The target is a DUF3850 domain-containing protein from Klebsiella pneumoniae.

Target sequence: MTKSTITREPITHDLKIYPELFSAVCTGVKRAELRKNDRDYRVGDTLHLMETPRGSCHQTGEFINVKITHIADVGEWMPGYVLLSVELQERRKAAEPELKPANLANKFYERYPLATFKSDSERAEAFGYFMAGAELQCFGEFIKYEDLCGDE

Starting minibinder sequence: GELRRVPNDFVYAAVVEFRGRKAFITLDPRPKDGADPDSPDPEDYDEQYVNVVILDEDGKAVEQFEEEIKDLDPDAAVARALARAQ

The predicted pose of the binder on its target:
């Protein structure tokens, strides 16, 4: 038996969540969160869900806390995954600027159609510079490199 | 795959293959306020909450989408999720 199976005080897990899923949690329609069981999730722990746009490592500043009420093993279908049933606790909001990655990507390809680029490498690099500029304009600074990647 | 109940939960799950892509689908029946979550009576449920996780060839989760529906058509749910991923 490991220490993780012995009684401990509830902890908080910081997780990123896509905007439409975040909205569903906030309205109560989404009652379960699918996650890789790579943490010591226990009933009574809190999930700190941070709204993060698709294709961006940058958070919107919106978050919600939910309490784990039940943990189901779904390894038969998805080895190494659990389904975390959750209950709303309390919502906190940060009043911060929002980067809208889907809008920015659409504008990028309007300005620079795929045929403009000689390779996918060239396109990806140009897109990276474009997004860095958008981040600076939106937040007054660049985000940290380690915060550029979303969850796997 | 057929929808089967997740052990010790009210959620149903399946892995579905559509147009050469695999997806993990969960179905959360929405019991009406005050209804027994295990009720066999269809009138005790409102709508269904469907989660679709798009998988790559190695079975890793690539993208996730959710929606409220009345009737689950697994192929249609996966098709909508694939369109949203693009």
């Amino acid at each position: 038996m490991t220490k993780s199976t012995i009684t401990r005080e509830p902890i908080t897990h910081d997780l990123k969540i896509y905007p439409e899923l975040f909205s569903a949690v906030c309205t109560g329609v989404k009652r379960a969160e699918l996650r890789k069981n790579d943490r010591d999730y226990r009933v009574g722990d809190t999930l700190h869900l941070m709204e993060t746009p698709r294709g961006s490592c940058h958070q919107t500043g919106e978050f919600i806390n939910v309490k784990i009420t039940h943990i189901a093993d779904v390894g038969e279908w998805m080895p190494g995954y659990v389904l975390l049933s959750v209950e709303l606790q309390e919502r906190r909001k940060a009043a911060e600027p929002e980067l809208k990655p889907a809008n920015l990507a659409n504008k990028f390809y309007e300005r620079y159609p795929l045929a403009t680029f000689k390779s996918d490498s060239e396109r990806a690099e140009a897109f990276g510079y474009f997004m860095a500029g958008a981040e600076l304009q939106c937040f007054g600074e660049f985000i940290k490199y380690e915060d550029l990647c979303g969850d796997e | 795959g057929e929808l089967r109940r997740v052990p010790n939960d009210f959620v149903y799950a399946a892995v579905v293959e559509f147009r050469g892509r695999k997806a993990f689908i969960t179905l959360d029946p929405r019991p009406k306020d005050g209804a027994d979550p295990d009720s066999p009576d269809p009138e005790d449920y409102d709508e269904q909450y469907v989660n679709v996780v798009i998988l790559d060839e190695d079975g890793k989760a690539v993208e996730q989408f959710e929606e409220e529906i009345k009737d689950l058509d697994p192929d249609a749910a996966v098709a909508r999720a694939l369109a949203r991923a693009q």

All structures and effects described here are computed predictions, and none has been verified by measurement.

The first mutant, Y49S, replaces a binder tyrosine that packs from the third strand against the target's Ala24, Val29 and Lys30. The swap is predicted to be advantageous and is kept. Ser49 still touches Val29 and Lys30 but misses Ala24, while binder Asp28 gains packing and a hydrogen bond with target Arg31. The smaller side chain may let the neighboring strand settle closer.

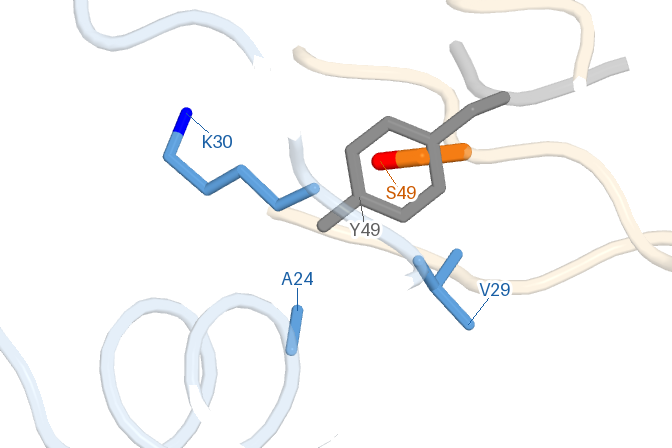
Y49S beside target Ala24, Val29 and Lys30, with the old side chain gray, the new one orange and target residues blue. Each close-up shows one of several predicted models, with close polar atoms joined by dashes; the text counts only contacts that most of the models share.

E68D shortens a glutamate in the binder's fourth strand that rests on target Val29. Predicted affinity is lower than for the best design so far, and the swap is dropped. No reliable binding arrangement emerges, so the cause is uncertain.

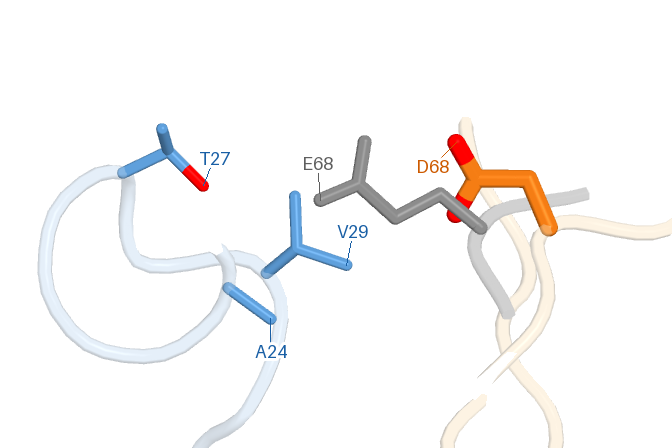
E68D with target Ala24, Thr27 and Val29.

D28E+P42L lengthens the second-strand aspartate, which forms a salt bridge and a hydrogen bond with target Arg31, and replaces a loop proline with no lasting target contact. This mutant is predicted to bind more tightly, and both swaps are carried forward. Glu28 keeps the salt bridge, packs along target Lys30, Arg31 and Ala32, and hydrogen-bonds to the backbone of the last two. Leu42 stays out of the interface. The extra reach of glutamate is the likelier explanation, although it is not tested alone.

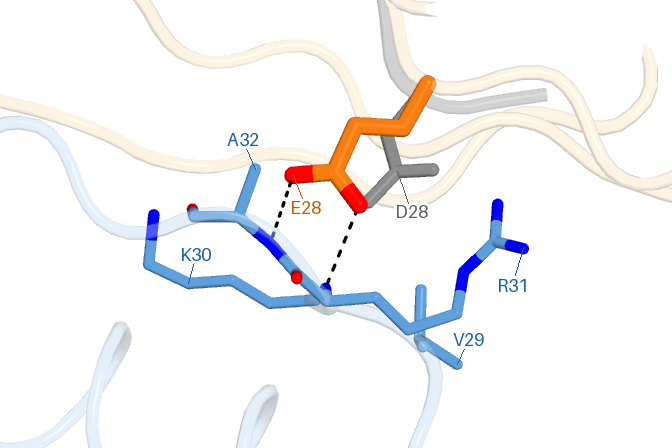
D28E with target Val29, Lys30, Arg31 and Ala32.

V15I+S49Y enlarges a first-strand valine lying against target Trp77 and restores tyrosine in place of Ser49, which now touches only target Val29. The predicted effect is strongly positive, making this the best design so far. Ile15 stays on Trp77, Tyr49 again spans Ala24, Val29 and Lys30, and binder Glu66 gains contact with target Glu20. Isoleucine may cover the indole ring more fully. Since removing the tyrosine helped earlier, either Ile15 supplies the gain or the preference at position 49 depends on its surroundings.

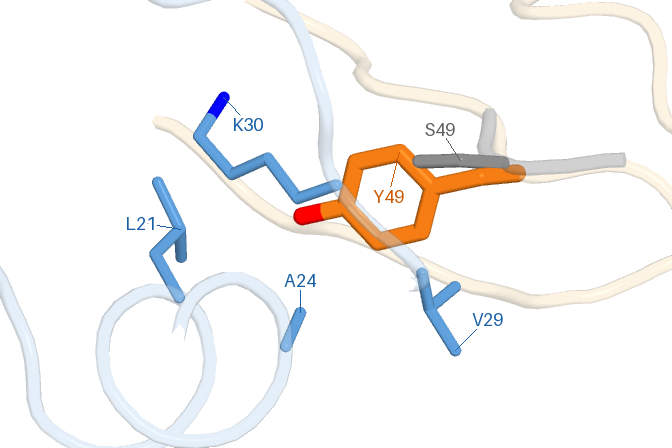
S49Y with target Leu21, Ala24, Val29 and Lys30.

In F24L+K32A, the binder's second-strand Phe24 packs against target Leu34, Trp77 and Met78, whereas its loop residue Lys32 has no consistent partner. The pair is predicted to be highly damaging and is discarded. The model cannot place the binder with confidence. Leucine is hydrophobic too, but may be too small to fill the space the flat ring occupies.

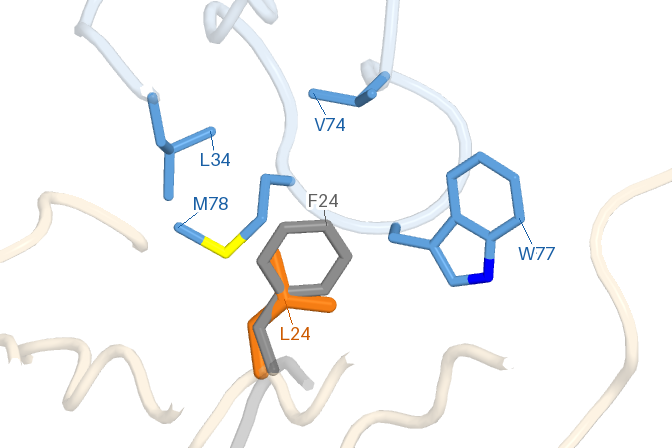
F24L laid onto the earlier design's pose, with target Leu34, Val74, Trp77 and Met78.

D9L+Q64Y alters a loop aspartate touching target Ala72 and a fourth-strand glutamine that packs on target Leu21 and makes a backbone hydrogen bond to Arg54. The mutant is predicted to bind much more weakly. Leu9 moves to target Leu83, while its neighbors Pro7, Phe10 and Val11 lose contacts. Tyr64 keeps the backbone bond but leaves Leu21. Either the disturbed loop or the lost packing could be responsible.

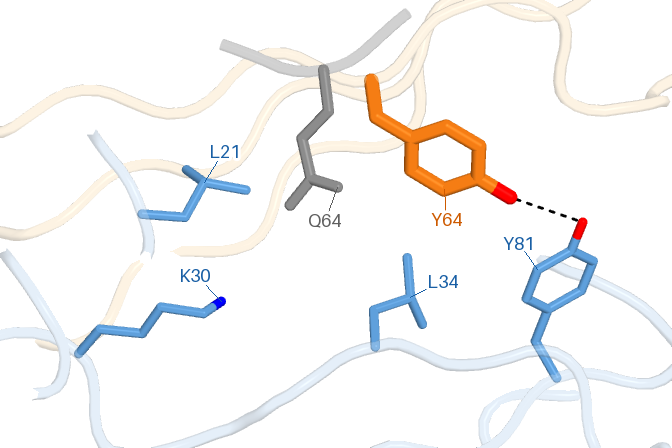
Q64Y with target Leu21, Lys30, Leu34 and Tyr81.

F24L+E68H combines the leucine swap at Phe24, the partner of target Leu34, Trp77 and Met78, with replacement of the glutamate on target Val29. It is predicted to be strongly deleterious, and again no dependable complex is obtained. Two such results with Leu24 suggest that the ring matters, but His68 may contribute, since E68D was unfavorable by itself.

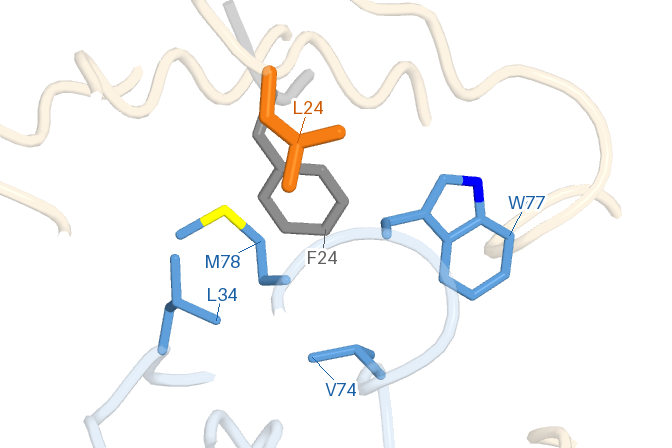
F24L superimposed on the earlier design's pose, with target Leu34, Val74, Trp77 and Met78.

D9V+Y49D replaces the aspartate on target Ala72 and the tyrosine spanning target Ala24, Val29 and Lys30. The combination is predicted to be neutral, so the best design so far stands. The binder shifts, with Asp49 forming a salt bridge to Lys30 and Val9 only grazing the target. Binder Pro7, Asn8 and Phe10 lose contacts, while Val6, Phe24 and Thr26 gain them. The new charge pair and packing may offset the losses.

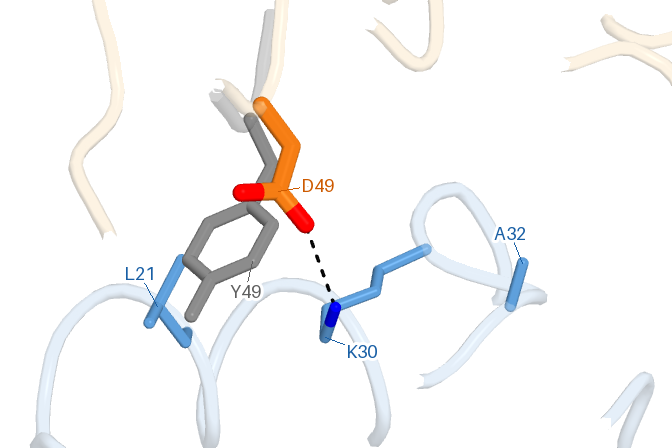
Y49D with target Leu21, Lys30 and Ala32, the old binder laid onto the new pose.

I15R+E63K puts positive charges in place of the isoleucine on target Trp77 and the fourth-strand glutamate that pairs with target Arg54. Predicted affinity is far lower, and the binding geometry is uncertain. Arg15 would bring charge to a hydrophobic contact, and Lys63 would turn attraction to Arg54 into repulsion. Either could account for the loss.

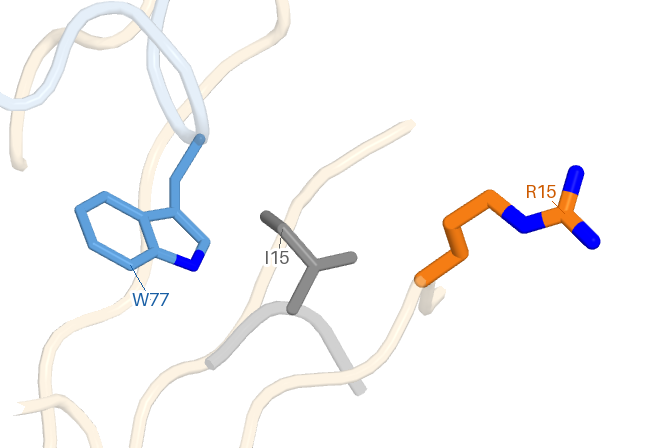
I15R laid onto the earlier design's pose, with target Trp77.

I69V+D75E makes conservative swaps in the binder's fourth strand and helix, at positions without steady target contact. The mutant is predicted to be beneficial and becomes the best design so far. Neither new residue engages the target, but binder Phe24 adds packing on target Val74 and binder Glu68 leaves target Val29. A small adjustment of the fold is possible, though the contacts do not clearly explain the gain.

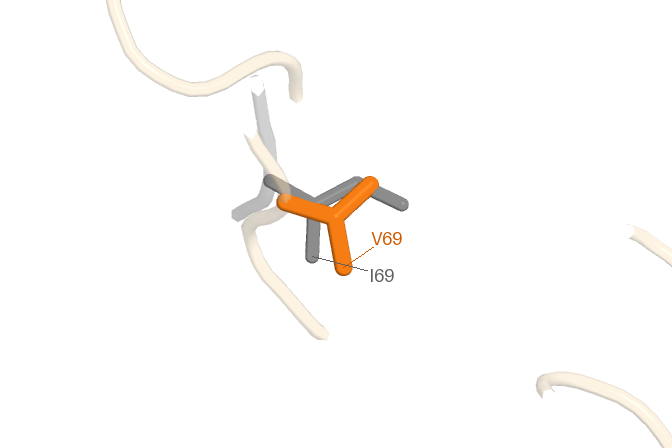
I69V, with no target residue close enough to be drawn.

F10T+R30A trims two binder loop residues: Phe10, which lies against target Arg31 and Ala32, and Arg30, which lies against target Val29. The predicted effect is strongly negative. Neither replacement maintains contact, and binder Phe24 loses target Val74. The shorter side chains probably cannot reach this stretch of the target, although their separate effects are unknown.

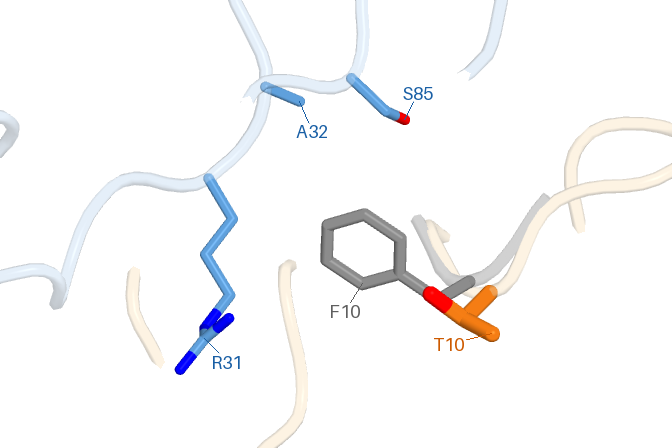
F10T with target Arg31, Ala32 and Ser85.

I15V+E28D reverses two earlier swaps, shortening the isoleucine on target Trp77 and the glutamate running along target Lys30 to Ala32. The reversal is predicted to be very damaging. Val15 still touches Trp77, but Asp28 has only a salt bridge to Arg31, without the packing or the hydrogen bonds to the target backbone. Binder Asp9, Phe10 and Tyr49 also lose contacts, and binder Arg30 approaches the like-charged Arg31. This supports the longer residue at one or both positions.

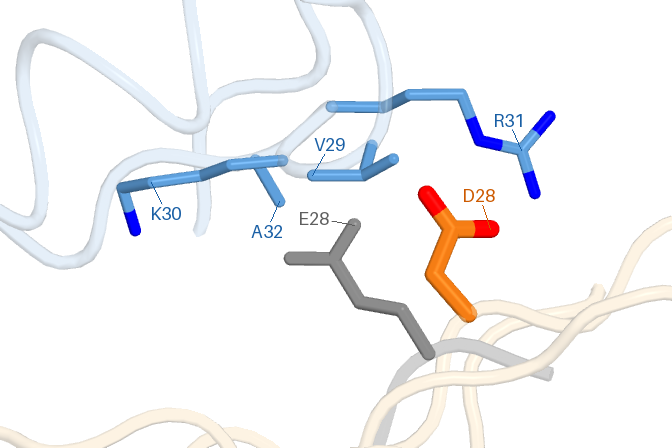
E28D with target Val29, Lys30, Arg31 and Ala32.

V11L+F65L changes a loop valine touching target Leu83 and a fourth-strand phenylalanine packed against target Arg54. Binding is predicted to be much weaker. Leu11 keeps its partner, but Leu65 loses Arg54, and binder Glu28, Pro29 and Leu55 give up contacts despite gains at Glu66 and Glu68. An aromatic face may suit the flat guanidinium group of arginine better than leucine does, though the bulkier Leu11 could also displace the binder.

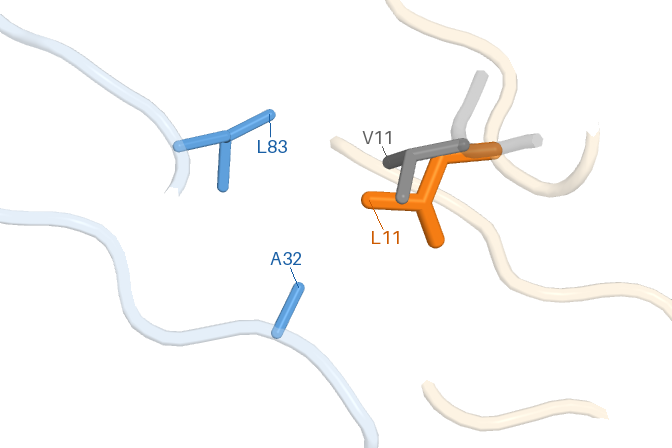
V11L with target Ala32 and Leu83.

D9V+E28F places hydrophobic residues at the aspartate on target Ala72 and the glutamate bonded to the backbone of target Arg31 and Ala32. The pair is predicted to be strongly deleterious and gives no trustworthy pose. Val9 was tolerated in another combination, so suspicion falls on Phe28, whose bulky ring cannot reproduce the hydrogen bonds of a carboxylate.

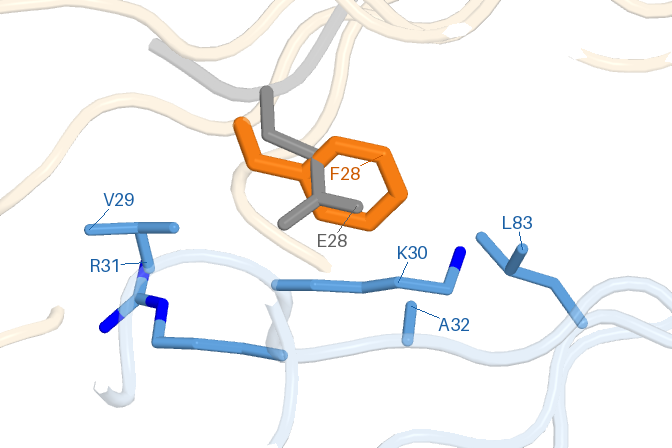
E28F with target Val29, Lys30, Arg31, Ala32 and Leu83.

D9G+A61L removes the side chain touching target Ala72 and enlarges a loop alanine that just brushes target Met78 and Tyr81. Predicted affinity is much lower. Leu61 packs on Tyr81, but Gly9 makes no stable contact, and binder Val6, Pro7 and Asn8 lose their respective contacts with target Val74, Trp77 and His70. Glycine may loosen this loop, or leucine may push the binder out of position.

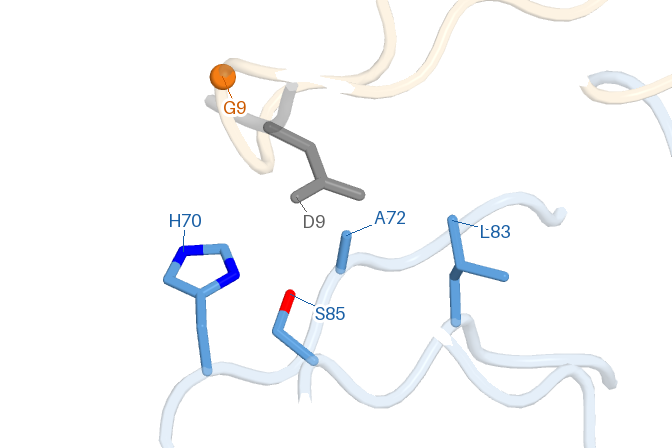
D9G with target His70, Ala72, Leu83 and Ser85.

R4Y+A61M replaces a loop arginine that forms a salt bridge with target Glu76 and packs on Trp77, along with the alanine near target Met78 and Tyr81. The predicted effect is large and negative. Tyr4 packs against Trp77 and hydrogen-bonds to it, but the salt bridge is gone, and binder Val6 and Pro7 lose their packing. Met61 only skims Tyr81. Loss of the charge pair is a plausible cause, but both mutants that enlarge Ala61 also disturb this N-terminal loop.

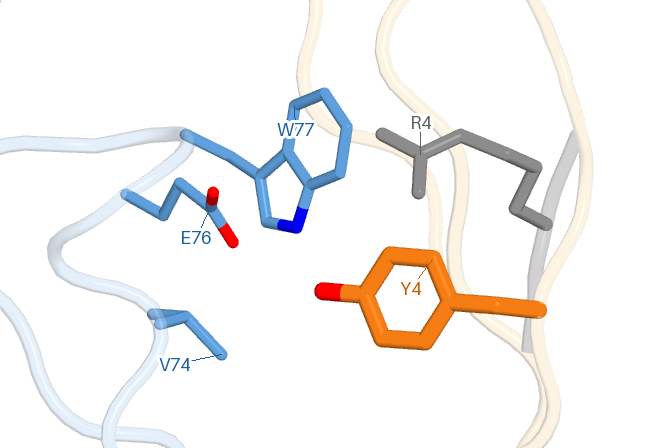
R4Y with target Val74, Glu76 and Trp77.

Q64T shortens the glutamine that packs on target Leu21 and makes a backbone hydrogen bond to Arg54. This single swap is predicted to be highly damaging. Thr64 keeps the backbone bond but not the Leu21 contact, while binder Glu63 loses its salt bridge with Arg54 and Phe10 leaves target Ala32. Tyr64 also missed Leu21, suggesting that glutamine's slender, flexible side chain fits where a branched or aromatic one does not.

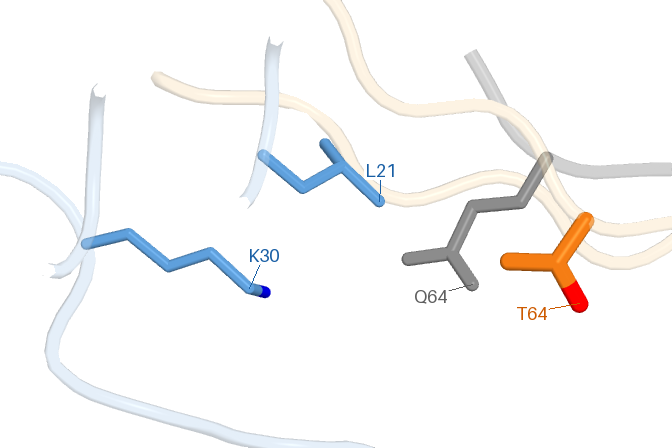
Q64T with target Leu21 and Lys30.

The best design overall differs from the start by V15I+D28E+P42L+I69V+D75E. It is predicted to bind much more tightly, with a confidently modelled interface.

Final sequence: GELRRVPNDFVYAAIVEFRGRKAFITLEPRPKDGADPDSPDLEDYDEQYVNVVILDEDGKAVEQFEEEVKDLDPEAAVARALARAQ

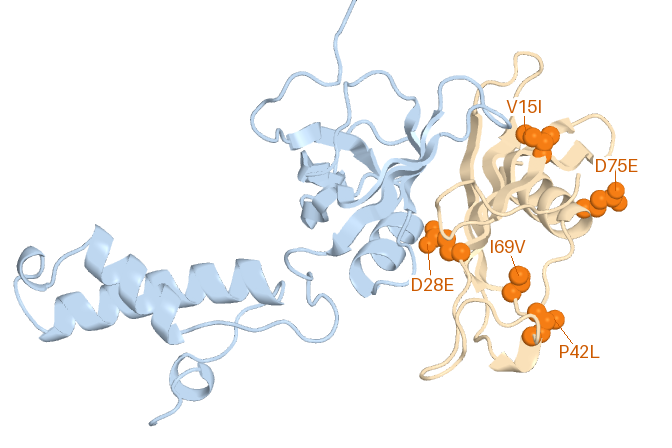
The final complex, with the target pale blue, the binder pale orange and side chains that differ from the start shown as orange spheres.

The predictions favor a binder that covers the target's hydrophobic patch around Trp77, with phenylalanine at position 24 and isoleucine at 15, supported by Val6, Pro7 and Ala13, and with Arg4 pairing with target Glu76. Along target Val29 to Ala32, they favor glutamate at 28, long enough to bond to the backbone, flanked by binder Phe10 and Arg30. Position 49 is more permissive: tyrosine is retained, but serine and aspartate are accommodated in some settings. Near target Leu21 and Arg54, they favor an acid at 63, glutamine at 64 and an aromatic ring at 65.

The predictions disfavor shrinking the aromatic residues at 10, 24 and 65, placing positive charge at 15 or 63, enlarging Ala61, and gaining a single contact at the expense of the N-terminal loop's packing. Most of these preferences are inferred from paired swaps; the cases for glutamine over threonine at 64 and glutamate over aspartate at 68 rest on single swaps.